A glutamate stands out from a helix of 5-formyltetrahydrofolate cyclo-ligase from Sutterellaceae, with phenylalanines on one side and lysines and arginines nearby. This enzyme is our target, and the binder is a nanobody whose starting model covers that helix and neighbouring loops. All structures and binding outcomes here come from computation, not from measurement.

Target sequence: MFEKTFFRKECLKRRKRLDLKAQTKAIAAHIEYFFEQHPFEIVGFYVPIHNEIDLQPVLMKLKEKQAIKTLALPKISKGQMRYGVWVPGQDLVKDDAQVPAPRIITEVKPRCLLIPCLAIDGQGYRLGYGGGWYDRYLSQIDIELTIGVLSEDFVFGRFSHEPHDRPLSGWVCENGFTWVKPPRQ

Starting nanobody: EVQLQASGGGFVQPGGSLRLSCAASGATFSNAVMGWFRQAPGKEREFVSAISTDDSGDHYYADSVKGRFTISRDNSKNTVYLQMNSLRAEDTATYYCAWLDFSDKTAEFKYWGQGTQVTVSS

Predicted complex (target, then binder):
């Protein structure tokens, strides 16, 4: 029997206790290699909260190498989630979901999203904090590539999902990428 | 694989107390969650309480039992307890213990005990 509320709390507790420095280093290396082989103009990422994997250093490196032209952060405001251009060093303010985001948004539409996950299953269904913001965003906009980011510790075989949930294209952990729907060449 | 044995049920008057036990065997106790669920006749099974078997001992309660039930564990005996105080007629149910093992990469309580009957009646 799957109980989402309990499972979210347990995953969050376990993640908060982990020292994820080694996993972050390994995940960053996999991401660097991937985007060197698969450049994207606009990539959405996230500001890490609650011990999420911090990808900012590797993404800035990829931007310097021109493998990614523009980095974007999500902002939740007035019942909507949108992506805005991120400028390194800009002030961030907490959005309506209490996540740091640009104060003023220059909206962009990323074709690739790096999405933080509390957990993910083998079919690509992610478990988040329960707000449903990514599921709603993905239901409204067709995104070419959606990649979950998490430690292997939180990759599970299968859990139940809602009928309108959208699976991700795959995920990256310390062991590399796993694809449910492979990226285009 | 994991075997669970629940015990301690019985008949009790409203306001009384019972202590349930769930002993686990056949698994590593250090990376799991033990849960208590209950099912009354004609109703769906519902969550009651859970406890993590890791060093934290973090625990969770359904709103209907908060302040009345206390979950605890003895890792040396691979056993989880549910102390049920201030029992009410609506607590009458078969109580099941269940096991969720993070090492098996399962997101569900996969292993279940047979259950123990709790009846609260005057």
């Amino acid at each position: 029997m799957f109980e989402k509320t309990f499972f979210r709390k347990e995953c969050l507790k376990r993640r908060k206790r982990l020292d994820l420095k080694a996993q972050t280093k390994a995940i960053a290396a996999h991401i660097e290699y991937f985007f060197e082989q698969h450049p994207f103009e606009i990539v959405g990422f996230y500001v890490p909260i609650h011990n999420e994997i911090d990808l900012q250093p590797v993404l800035m490196k990829l931007k310097e190498k021109q493998a990614i032209k523009t980095l974007a952060l999500p902002k939740i405001s007035k019942g909507q989630m949108r992506y805005g251009v991120w400028v390194p060093g800009q002030d961030l303010v907490k959005d309506d979901a209490q996540v740091p985001a640009p104060r003023i948004i220059t909206e962009v539409k990323p074709r690739c999203l790096l999405i933080p996950c509390l957990a993910i299953d083998g079919q690509g269904y992610r478990l988040g904090y329960g707000g449903g913001w990514y599921d709603r965003y993905l239901s409204q906009i067709d995104i070419e590539l959606t990649i979950g980011v998490l430690s292997e510790d939180f990759v599970f075989g299968r859990f139940s999902h809602e009928p309108h949930d959208r699976p991700l294209s795959g995920w990256v952990c310390e062991n590399g990428f796993t694809w449910v729907k492979p990226p285009r060449q | 694989e994991v075997q669970l044995q629940a015990s301690g049920g019985g008949f009790v008057q409203p306001g009384g107390s019972l202590r349930l036990s769930c002993a686990a065997s056949g698994a590593t106790f250090s990376n799991a969650v033990m849960g208590w669920f209950r099912q009354a006749p004609g109703k769906e099974r519902e969550f009651v309480s859970a406890i993590s078997t890791d060093d934290s001992g973090d625990h969770y309660y359904a709103d209907s039992v908060k302040g009345r039930f206390t979950i605890s564990r003895d890792n040396s005996k691979n056993t989880v307890y549910l102390q049920m105080n201030s029992l009410r007629a609506e607590d009458t149910a078969t109580y099941y213990c269940a096991w969720l093992d993070f090492s098996d990469k399962t997101a569900e309580f996969k292993y279940w005990g047979q259950g123990t009957q709790v009846t609260v009646s005057s």

Numbering runs sequentially along each chain and follows no antibody scheme. The binder residues discussed lie between 30 and 112; all others, including that glutamate, E10, belong to the target. Each step makes a change to the parent, the best design so far, and is judged against it.

## Step 1: F102L

In CDR3, F102 rests against the target's F7, E10, R14 and F156. With leucine in its place, the nanobody is predicted to bind worse, so F102 stays. The variant has no reliable modelled pose, but a smaller side chain plausibly fails to span the space between helix and loop.

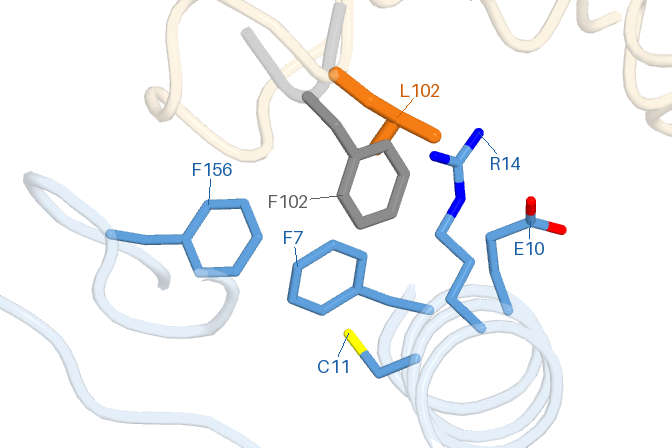
F102L beside target F7, E10, C11, R14 and F156, with the old side chain gray, the new one orange and target residues blue. Dashes in these pictures mark polar contacts in a single prediction; some don't hold up in repeat predictions, and the text doesn't count them.

## Step 2: V33Y

V33 in CDR1 lies against the target's F6 and E10. Tyrosine leaves the prediction about level and is not kept. It retains those neighbours and adds a hydrogen bond to E10, but binder S52 loses its hydrogen bonds to E10 and K13, and D54 its salt bridge to R17. The gains and losses may cancel.

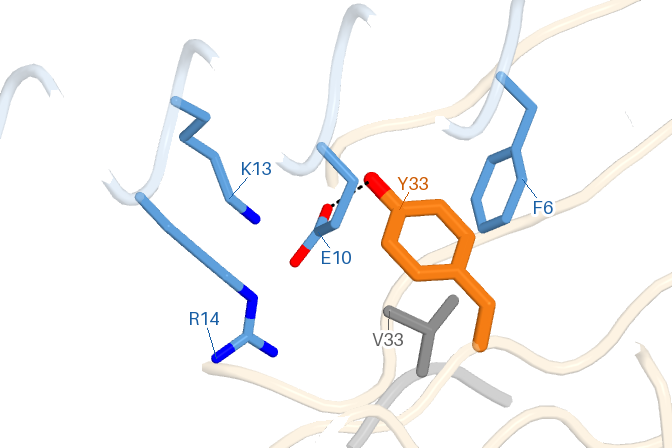
V33Y with target F6, E10, K13 and R14.

## Step 3: D104L

D104 in CDR3 has no consistent contact with the target. Swapping it for leucine makes no clear predicted difference, and the parent stands. Although some contacts shift elsewhere, leucine finds no partner either. A hydrophobic side chain probably offers little without a surface to bury against.

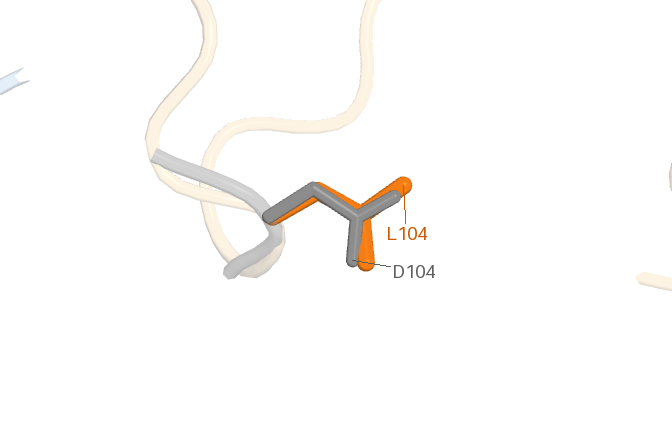
D104L, with no target residue near enough to be drawn.

## Step 4: T106R

T106, also in CDR3, only grazes the target's F7 and F156. Arginine comes out roughly even in the prediction, so threonine remains. R106 lies along V155 and F156 and forms backbone hydrogen bonds with V155 and G157, while binder K105 loses its hydrogen bonds to the backbone of E152 and G157. The loop seems to trade one attachment for another.

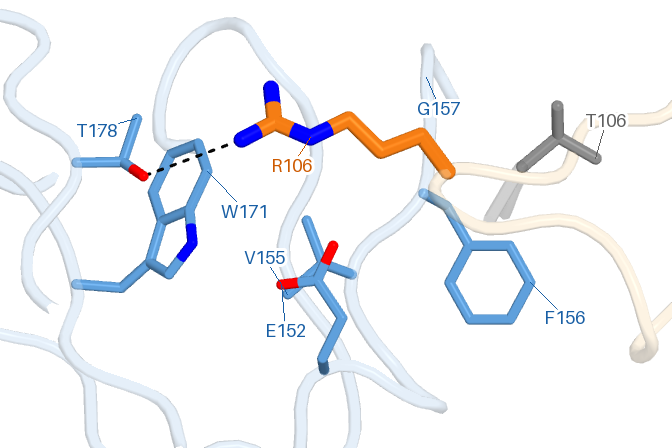
T106R, with the old binder overlaid on the new pose, near target E152, V155, F156 and G157.

## Step 5: D58E

D58 in CDR2 sits against the target's K13, and glutamate extends the same charge by one carbon. The result is a predicted gain, and D58E is carried forward.

E58 still touches K13. Elsewhere, binder S56 settles against K13, F47 meets E3, and K105 exchanges its salt bridge with E152 for a hydrogen bond to the backbone of D153. The benefit may lie in these small adjustments, since the contact at position 58 does not explain it.

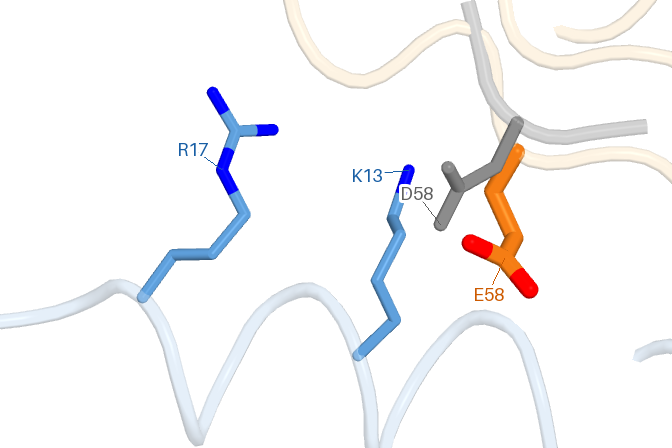
D58E beside target K13 and R17.

## Step 6: E108A

E108 in CDR3 leans on M1, the target's first residue. Trimming it to alanine is predicted to destabilize the complex, and the change is dropped. Alanine makes no lasting contact with the target, probably because it is too short to reach M1.

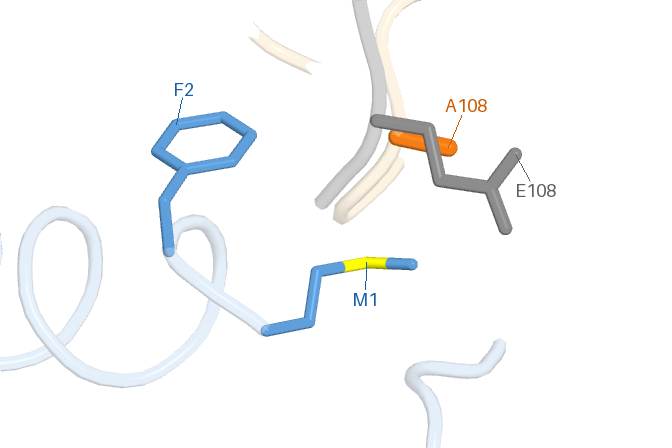
E108A with target M1 and F2.

## Step 7: E108R

The same glutamate, in contact with the target's M1, now becomes a long, positive arginine. This variant comes out behind in the prediction, so E108 is retained. R108 merely brushes F2. Length alone appears insufficient, and an acid may suit the target's amino terminus, although no salt bridge is seen there.

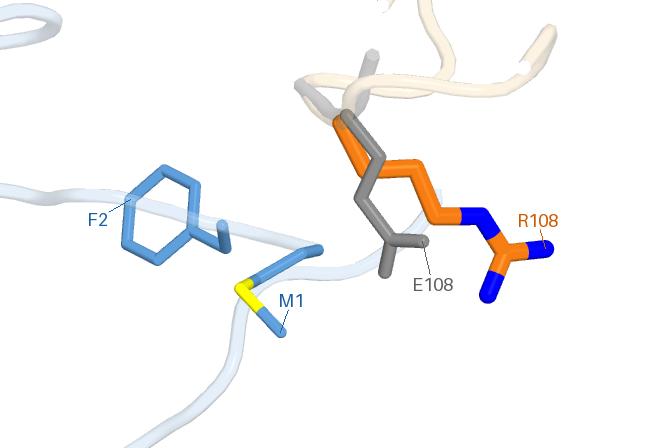
E108R with target M1 and F2.

## Step 8: D54W

D54 in CDR2 forms salt bridges with the target's K13 and R17, but also lies near the like charge of E10. With tryptophan here the modelled interface improves, and this design becomes the parent.

W54 hydrogen-bonds to E10 and spreads across K13, R14 and R17, while binder E58 picks up a salt bridge to K13. The likely advantage is that a repulsion gives way to a hydrogen bond. Lysine and arginine also have long carbon stems, so a basic patch can welcome an aromatic ring as well as an acid.

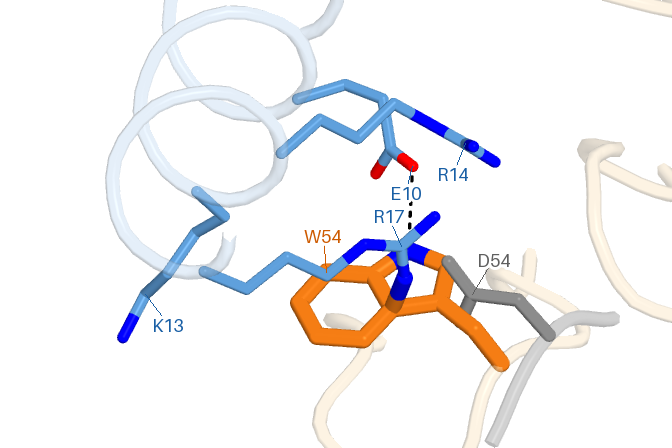
D54W among target E10, K13, R14 and R17.

## Step 9: F102L

In the parent that now carries W54 and E58, F102 contacts the target's F7, E10, C11, R14 and F156. Leucine brings a large predicted loss and is set aside. It holds on to R14 and F156 alone, which suggests that the broad ring is needed to cover the helix.

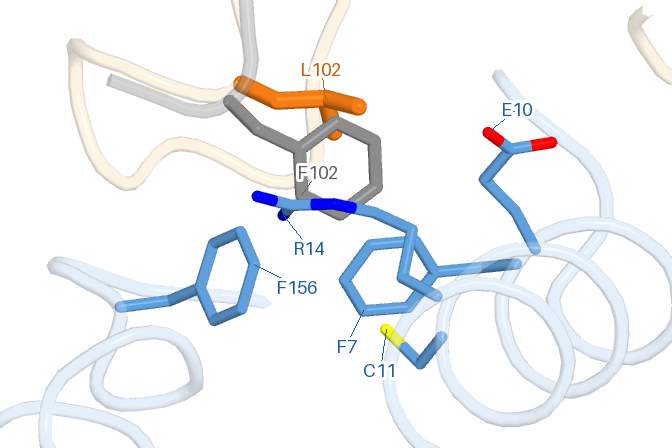
F102L with target F7, E10, C11, R14 and F156.

## Step 10: N31W

N31 in CDR1 makes a hydrogen bond to the target's R14. The tryptophan variant is predicted to bind better and takes over as parent.

W31 nestles against C11, R14, F154 and F156. R14 finds a new hydrogen-bond partner in the backbone of binder S30, while F102 gives up R14 and reaches F2. The large ring probably helps by burying nonpolar surface between helix and loop, with S30 making up for the lost polar contact.

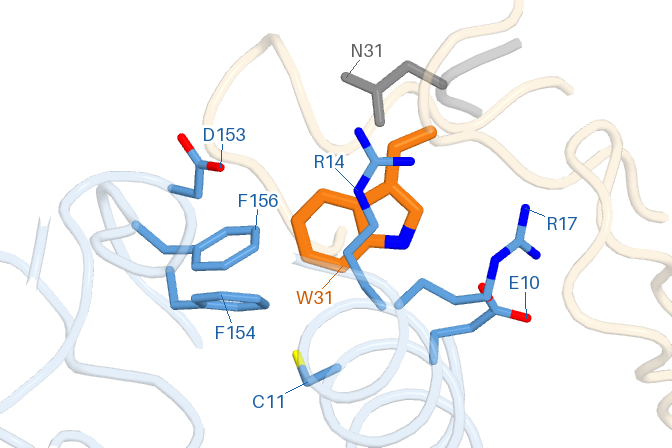
N31W near target C11, R14, F154 and F156.

## Step 11: F102L

With W31 in place, F102 touches the target's F2, F7, E10 and F156. On changing it to leucine, the modelled interface deteriorates, and phenylalanine stays. L102 keeps the other neighbours but misses F2. Leucine trails in each parent tested, so hydrophobic character without the ring's size and shape seems inadequate here.

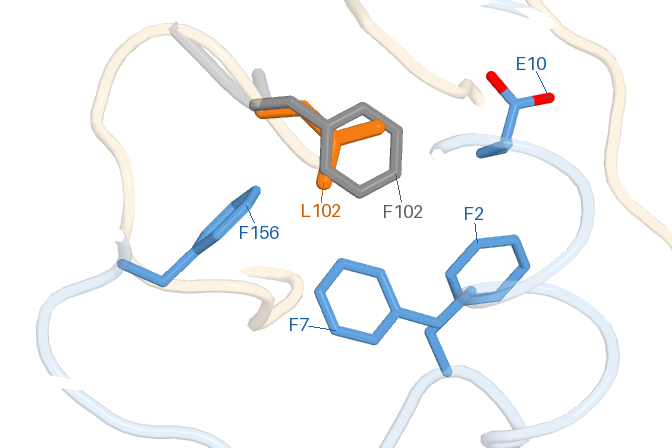
F102L with target F2, F7, E10 and F156.

## Step 12: T106S

T106 has only a glancing contact with the target's F156, and serine removes its methyl group. Predicted binding is essentially unchanged, so the parent is kept. Serine skims F156 just as lightly, suggesting that the methyl contributes little.

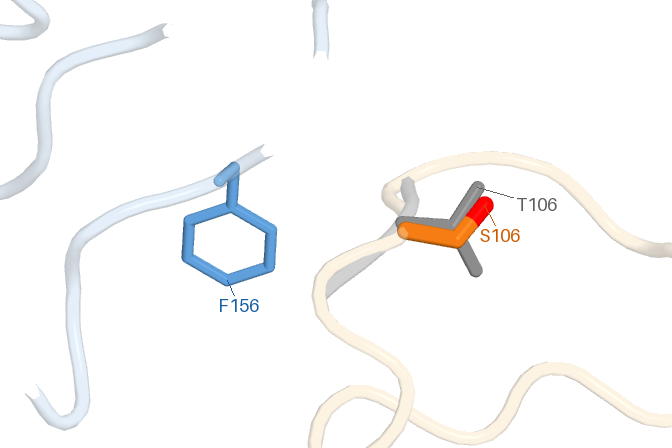
T106S beside target F156.

## Step 13: E58D

E58, resting against the target's K13, returns to the original aspartate. The prediction is close to a tie, and E58 remains in the parent. D58 forms salt bridges with K9 and K13 but approaches the negative E10, which may offset them. The earlier advantage of glutamate apparently depends on its surroundings, which now include W31 and W54.

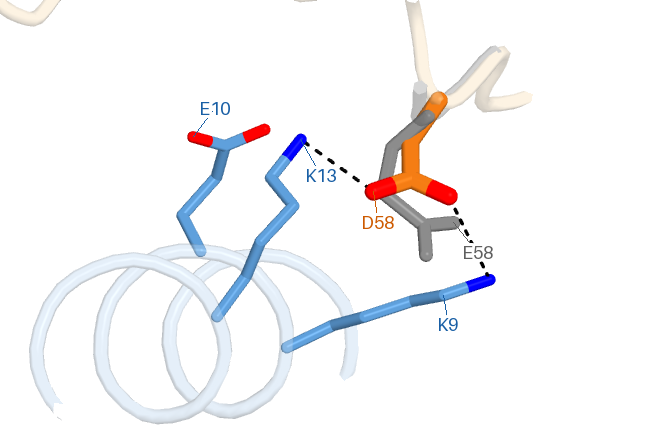
E58D with target K9, E10 and K13.

## Step 14: D55S

D55 in CDR2 sits at the fringe of the site, just within reach of the target's R17. Serine is predicted to bind worse and is not adopted. It makes only faint contact with K13 and R17, so the contacts explain little. One possibility is that aspartate attracts this basic patch from a distance.

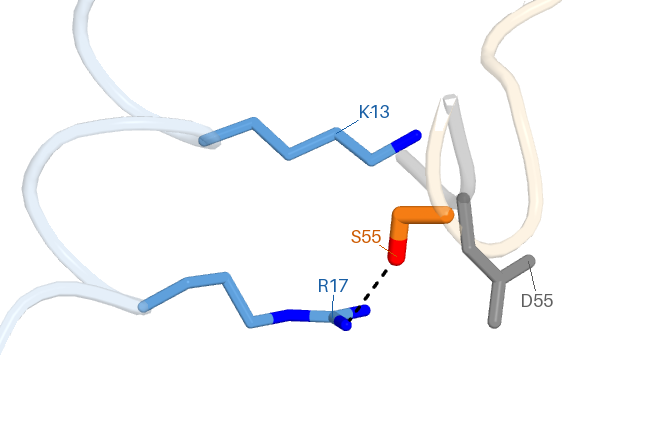
D55S near target K13 and R17.

## Step 15: S52K

S52 in CDR2 hydrogen-bonds to the target's E10. Lysine at this position comes out far behind in the prediction, and serine is retained. No trustworthy pose emerges, so the cause is uncertain. Although its charge complements E10, lysine may be too long for the space and may be repelled by the nearby K13.

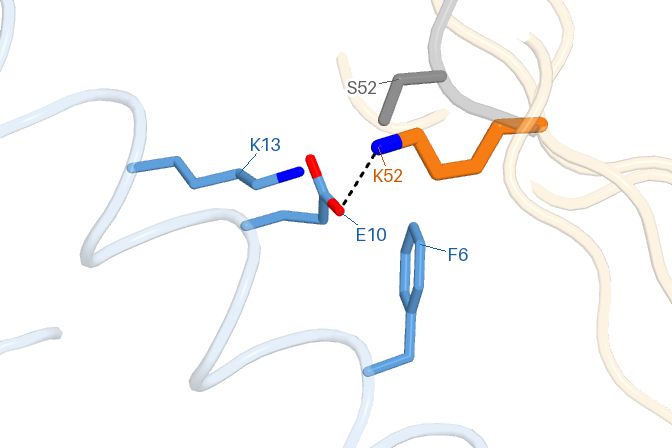
S52K with target F6, E10 and K13.

## The resulting design

The best design carries N31W+D54W+D58E. It is predicted to bind far better than the starting nanobody, and its interface is modelled with confidence.

Final sequence: EVQLQASGGGFVQPGGSLRLSCAASGATFSWAVMGWFRQAPGKEREFVSAISTWDSGEHYYADSVKGRFTISRDNSKNTVYLQMNSLRAEDTATYYCAWLDFSDKTAEFKYWGQGTQVTVSS

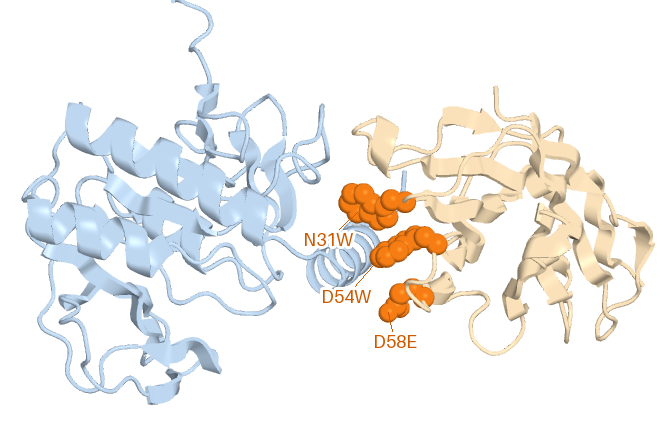
The whole final complex, with the target pale blue, the binder pale orange and the side chains that differ from the start as orange spheres.

## What this target wants

The predictions favor large aromatic side chains around the target's helix: tryptophan at binder position 31 against C11, R14, F154 and F156, tryptophan at 54 across K13, R14 and R17, and phenylalanine at 102 among F2, F7 and F156. In the best model, the target's E10 takes hydrogen bonds from neutral side chains, the binder's S52, W54 and Y60, while K105 holds the backbone of the adjacent target loop.

At the edges, the predictions favor keeping the acids D55 and E108, and either acid serves at 58 once the tryptophans are present. The changes tried at 33, 104 and 106 make little predicted difference. The ones to avoid are leucine at 102, lysine at 52, serine at 55, and alanine or arginine at 108.